The target was gliding motility protein GldC from Cytophagales: MKESNIRIKVELDEKSIPEKIFWKADDSDQVGLSETKAFDLNIWDHERKETLRIGLWGKEMTVEEMKFFYIDAIGGIAQNIFTATGDEKMASEIHKMCQKLSDHVKETTNKGK

The starting nanobody, numbered sequentially along its chain, was: EVQLVESGGGLVQPGGSLTLSCAASGSTIRSYDLAWYRQAPGKKRELVAGIMTNGSTAYMDSVKGRFTISRDNAKNSVYLQMNSLRAEDTAVYYCTAYGWDKRDPELLLYWGQGTLVTVSS

Predicted starting complex, target first:
Amino acid sequence: MKESNIRIKVELDEKSIPEKIFWKADDSDQVGLSETKAFDLNIWDHERKETLRIGLWGKEMTVEEMKFFYIDAIGGIAQNIFTATGDEKMASEIHKMCQKLSDHVKETTNKGK
Amino acid sequence: EVQLVESGGGLVQPGGSLTLSCAASGSTIRSYDLAWYRQAPGKKRELVAGIMTNGSTAYMDSVKGRFTISRDNAKNSVYLQMNSLRAEDTAVYYCTAYGWDKRDPELLLYWGQGTLVTVSS
Repeated sequence: MKESNIRIKVELDEKSIPEKIFWKADDSDQVGLSETKAFDLNIWDHERKETLRIGLWGKEMTVEEMKFFYIDAIGGIAQNIFTATGDEKMASEIHKMCQKLSDHVKETTNKGK
Repeated sequence: EVQLVESGGGLVQPGGSLTLSCAASGSTIRSYDLAWYRQAPGKKRELVAGIMTNGSTAYMDSVKGRFTISRDNAKNSVYLQMNSLRAEDTAVYYCTAYGWDKRDPELLLYWGQGTLVTVSS
């Protein structure tokens, strides 16, 4: 039996607010832990047949970065859906939504200048 | 742009084996998810097996335990090992490459021309 670990370490400030987030996947080419500003895990609970979501971001993650992070994550989920199930309709609808969301973010950023 | 060319199809008896190959050119497949689809006469095209960039695989129920998808990024190729073939596996088999460009969220989906597999006694 072979095993592989994925680790997430969260450093907290004196008020227990997330300060820094680190991660390592044993199957990666990382040397030690890598720092990130955000993560969002989706875990299938097969006994309850529901998805658990664990998400966290640090103080330095910006609103614009959060928007891009989730658009990118949603697009990646669409790719996984297509590869695992062949459901072209699901993947196509999500990619269309990602494009609309990206356009919306660009328009809002331009207006705020 | 990715071009995909399938090979290895042919006539085989029930219980036999075939290996399908799909060679990619024009770009590396390293960043693409890959899959095999099939279409029998008069039926809709269906996913047979898929393999993600990280090596995770998915199979349709009727081929689990009989078929194995694999990828070789260095040879720019994807394979389908088909064992214990049955008459209902008769179809044209298509190789696909699927990707998403994060810089410009554009759907990138490429299909090969197909290779015929006939399972007949």

All structures and binding effects here were predicted by a model, and experiments might show something different.

The first candidate was D33L+P105Y. In the nanobody's CDR1, Asp33 had hydrogen-bonded to target Gln79 and Thr83, while Pro105 in CDR3 rested against target Gln99. The pair ranked worse than the start, which remained the reference, the best design so far. The model could not place the variant reliably. Leucine cannot make aspartate's side-chain hydrogen bonds, but either mutation could have been responsible.

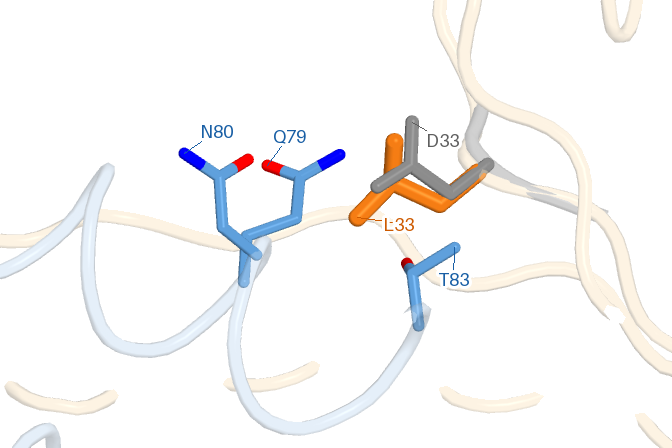
D33L is laid onto the starting pose, with the old side chain in gray, the new one in orange, and target Gln79, Asn80 and Thr83 in blue. Only one of the repeated predictions is pictured each time, with dashes for its possible hydrogen bonds; only those that persist from model to model count as bonds in the text.

W100N replaced a CDR3 tryptophan that lay against target Asp72, Gly75 and His95. Predicted affinity decreased, and no dependable pose emerged. A glycine leaves room on a helix surface for a broad ring, and asparagine was probably too small to fill it.

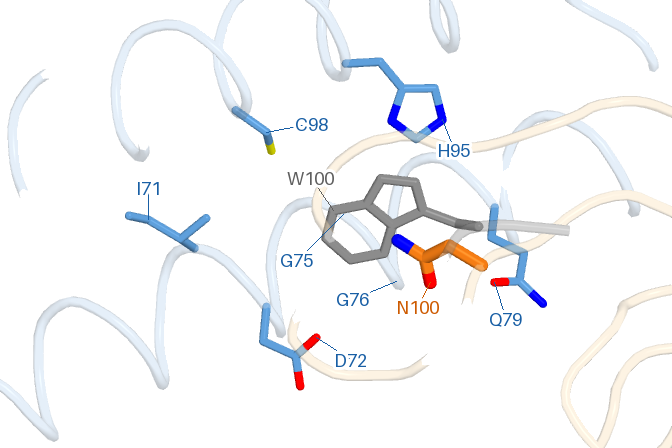
W100N is shown with target Asp72, Gly75 and His95.

G99I+L109I changed two CDR3 residues: Gly99, which only grazed target Gln79, and Leu109, which leaned on target Phe82. This candidate ranked better and became the reference. Both isoleucines kept the old contacts, but elsewhere binder Arg45 gained a salt bridge to target Glu88, and binder Tyr98 traded hydrogen bonds with target Gln79 and His95 for bonding to Thr83. The benefit may have come from the loop settling differently.

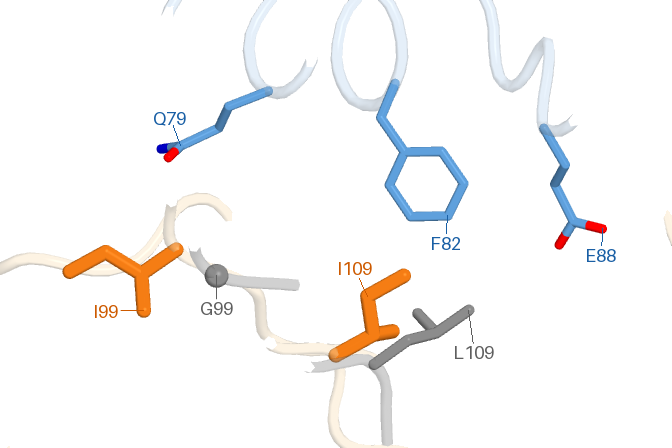
G99I+L109I is shown with target Gln79, Phe82 and Glu88.

Y98L removed that CDR3 tyrosine, which touched target Gln79 and Phe82 as well as bonding to Thr83. The variant was predicted to bind more tightly and was carried forward. Leucine kept Gln79 and Phe82 but let go of Thr83. Although the Arg45 salt bridge disappeared, binder Tyr37 reached target Gly86, binder Trp100 met target Gln79, and the backbone of binder Leu107 bonded to target His95. A smaller side chain seemingly let its neighbors move closer.

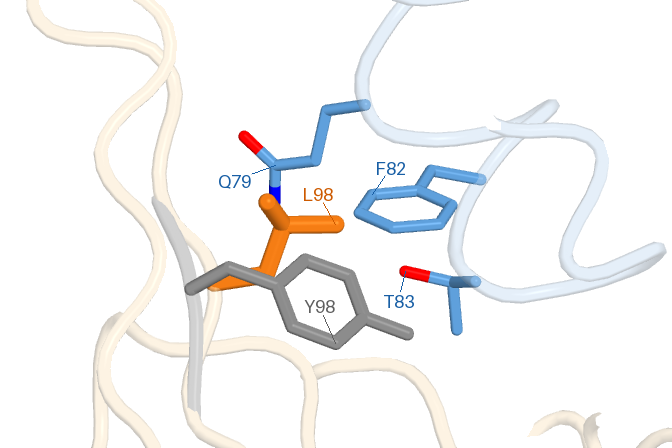
Y98L is shown with target Gln79, Phe82 and Thr83.

I99G put glycine back where isoleucine had only brushed target Gln79. It ranked worse, so Ile99 stayed. Glycine made just as little contact, but binder Trp100 lost its contact with target Gly76 and its backbone bond to Gln79, which bonded to binder Leu98 instead. Binder Tyr37 also left target Phe82. Isoleucine probably helped by restraining the loop.

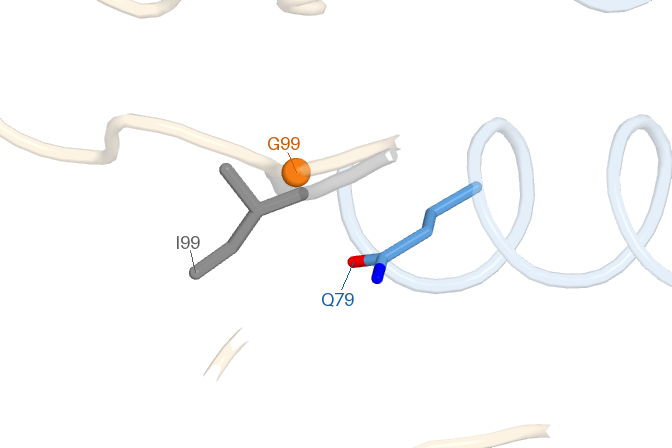
I99G is shown beside target Gln79.

L107F enlarged a CDR3 leucine that sat against target Gln79 and His95. Predicted affinity fell. Phenylalanine retained those contacts and the backbone bond to His95, and added target Phe82 and Ala91. The contacts did not explain the loss, though the ring may have been a cramped fit.

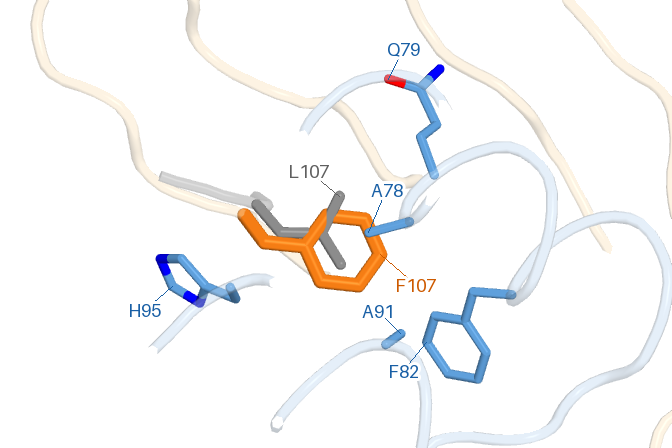
L107F is shown with target Gln79, Phe82, Ala91 and His95.

With I99M, a flexible side chain replaced the branched one skimming target Gln79. The ranking hardly moved, and the reference was kept. Methionine was equally peripheral, although binder Trp100 lost some packing against Gln79. This fit an indirect role for position 99.

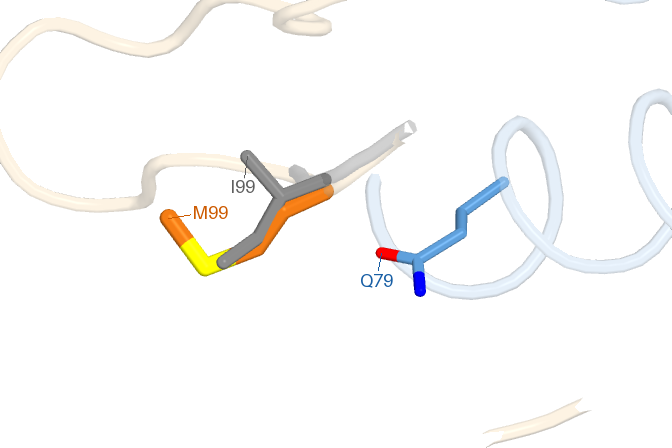
I99M is shown beside target Gln79.

G50H added a ring in CDR2, where glycine had made only glancing contact with target Thr83. The candidate ranked far worse and could not be positioned with confidence. There may simply have been no room for histidine.

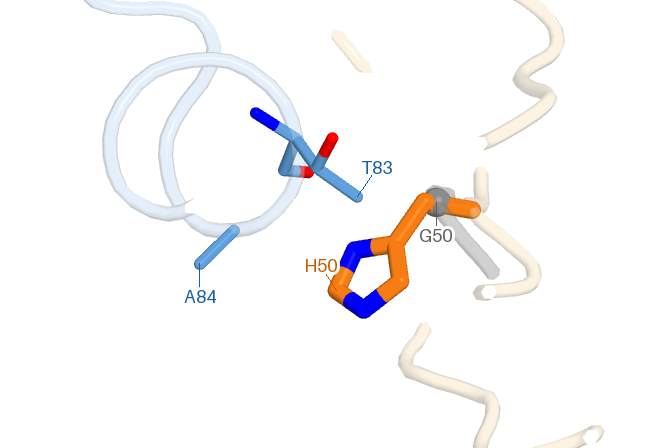
G50H is shown with target Thr83 and Ala84.

W100N was then tried on the current reference, whose tryptophan covered target Gly75, Gly76, Gln79 and Cys98 and hydrogen-bonded to Asp72 and, through its backbone, Gln79. Predicted affinity decreased sharply. The resulting pose was uncertain, but losing so much flat surface against the helices was a likely cause.

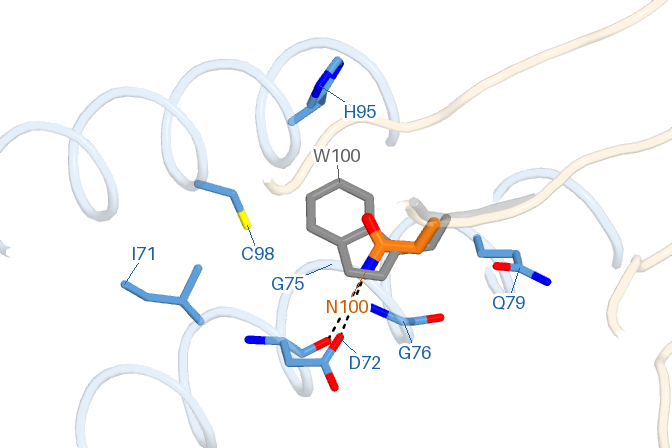
W100N is shown with target Asp72, Gly75, Gly76, Gln79 and Cys98.

K102H altered a CDR3 lysine that formed a salt bridge with target Asp72. Predicted affinity was about the same, and lysine stayed. Histidine still touched Asp72 without the salt bridge, suggesting that lysine's charge pairing contributed little.

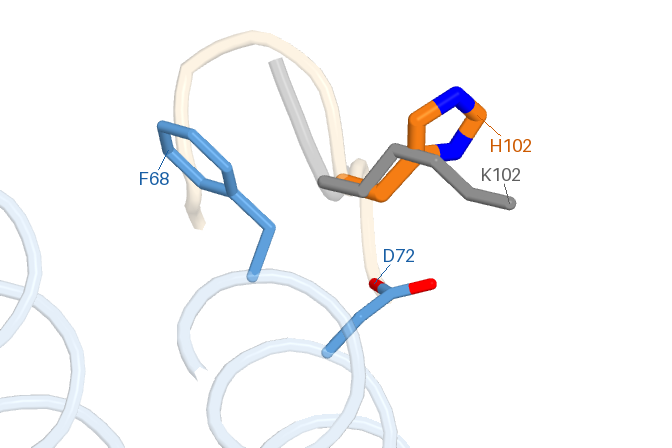
K102H is shown with target Phe68 and Asp72.

W100H put a smaller aromatic ring in place of the tryptophan spanning target Gly75, Gly76, Gln79 and Cys98. This variant was predicted to bind far more weakly, and the model found no reliable placement for it. Histidine, like asparagine, can donate a hydrogen bond, so tryptophan's size and hydrophobic surface were probably what both lacked.

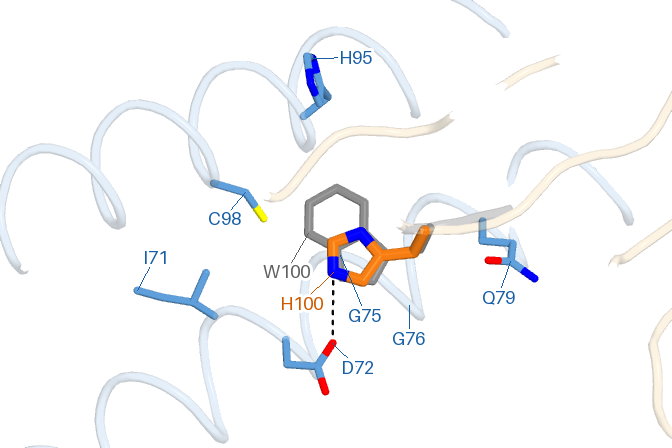
W100H is shown with target Asp72, Gly75, Gly76, Gln79 and Cys98.

K102R+P105L changed the lysine paired with target Asp72 and the CDR3 proline, which now touched target Ser102 and made a backbone hydrogen bond to target Gln99. Predicted affinity increased, making this the reference. Arginine kept the salt bridge, while leucine met target Ile71 and bonded through its backbone to target His95. Arginine's broader charged group or leucine's hydrophobic contact might have helped, but this candidate could not separate them.

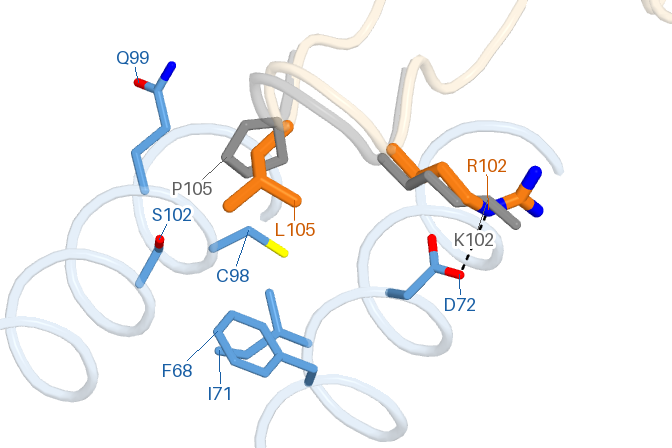
K102R+P105L is shown with target Ile71, Asp72, Gln99 and Ser102.

L98S shrank the CDR3 residue lying against target Gln79 and Phe82. It ranked better and took over as the reference. Serine still touched Phe82 and made a backbone hydrogen bond to Gln79. In the binder framework, Tyr37 bonded to the backbone of Phe82 and reached target Glu88, and Arg45 regained its salt bridge, though binder Leu107 lost target Ala91. From tyrosine to leucine to serine, less bulk here apparently let the surrounding surface fit more closely.

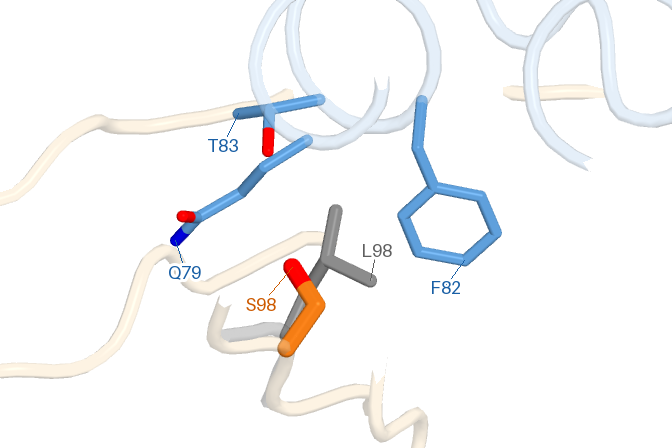
L98S is shown with target Gln79, Phe82 and Thr83.

A58L+I99L replaced a CDR2 alanine touching target Ala84 and the isoleucine at the edge of target Gln79. The combination was predicted to bind more weakly and was dropped. The contacts were unchanged and gave no explanation. Crowding at 58 and altered loop shape at 99 were both possible.

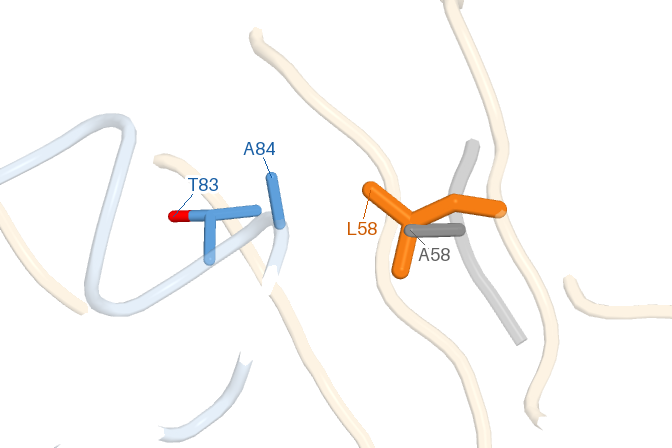
A58L is shown with target Thr83 and Ala84.

D33N+M52L changed the CDR1 aspartate bonded to target Gln79 and Thr83, along with a CDR2 methionine resting on target Asn80. It ranked about level with the reference, which stayed in place. Asparagine hydrogen-bonded to Asn80 and Thr83, and leucine touched the same two residues. A neutral polar group seemed workable at 33, although the two mutations could have offset each other.

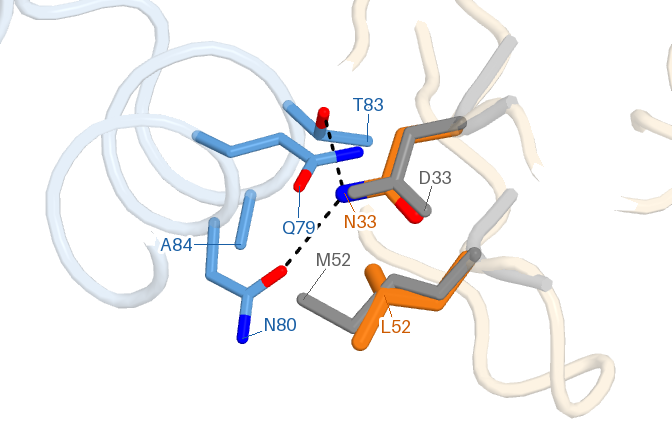
D33N+M52L is shown with target Gln79, Asn80, Thr83 and Ala84.

L107I moved the branch point of a leucine that contacted target Ala78, Gln79 and His95, with a backbone bond to the histidine. Predicted affinity went down. Isoleucine touched target Ala78 and Ala91 but lost Gln79 and His95. Binder Tyr37 also lost its bond to target Phe82 and its contact with Glu88, and binder Trp111 left Phe82. Taken with the phenylalanine result, this suggested a site that suited leucine's particular shape.

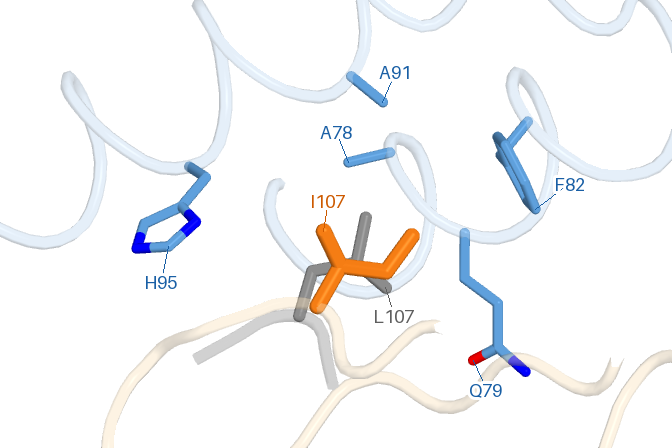
L107I is shown with target Ala78, Gln79, Phe82, Ala91 and His95.

L105P restored proline where leucine had touched target Ile71. The ranking was essentially unchanged, and leucine was retained. Proline returned to target Gln99 and Ser102, while binder Trp100 lost a bond to the backbone of target Asp72. This hinted that Arg102 had supplied more of the earlier paired gain, although position 98 had changed in between.

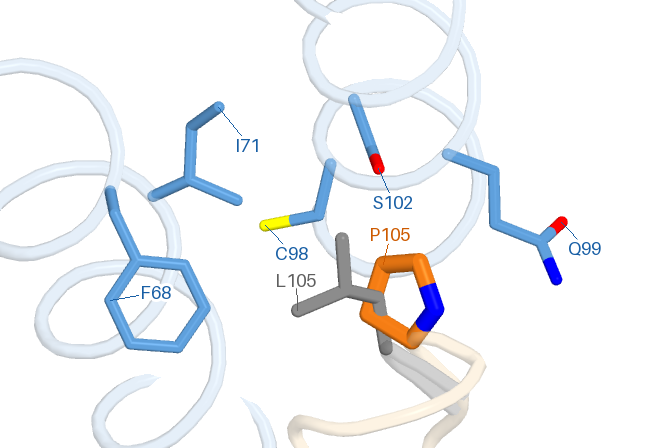
L105P is shown with target Ile71, Gln99 and Ser102.

The best design overall carried Y98S+G99I+K102R+P105L+L109I. It ranked far better than the start, and its interface was predicted with moderate confidence.

Its sequence was: EVQLVESGGGLVQPGGSLTLSCAASGSTIRSYDLAWYRQAPGKKRELVAGIMTNGSTAYMDSVKGRFTISRDNAKNSVYLQMNSLRAEDTAVYYCTASIWDRRDLELLIYWGQGTLVTVSS

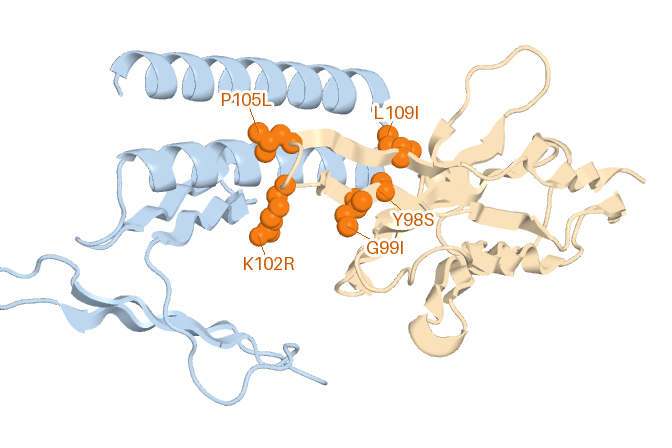
The final complex is shown with the target in pale blue, the binder in pale orange, and side chains that differ from the start as orange spheres.

Against this helical face of GldC, the predictions favored a binder anchored by Trp100, whose broad ring covered target Gly75 and Gly76, and by Leu107, fitted against target Ala78, Gln79 and His95. They preferred a small residue such as serine at binder position 98, and isoleucine or methionine over glycine at 99. Binder Tyr37, Thr96, Ile109 and Trp111 gathered around target Phe82, so the framework shared the interface with the loops.

The favored polar contacts were a hydrogen-bonding side chain at binder position 33 near target Thr83, binder Arg102 opposite target Asp72, and binder Arg45 opposite target Glu88. Binder position 105 accepted either leucine or proline. The predictions argued most strongly against shrinking Trp100 or putting a bulky histidine at 50, and also against large side chains at 98 and reshaping Leu107, even when the replacement touched more of the target.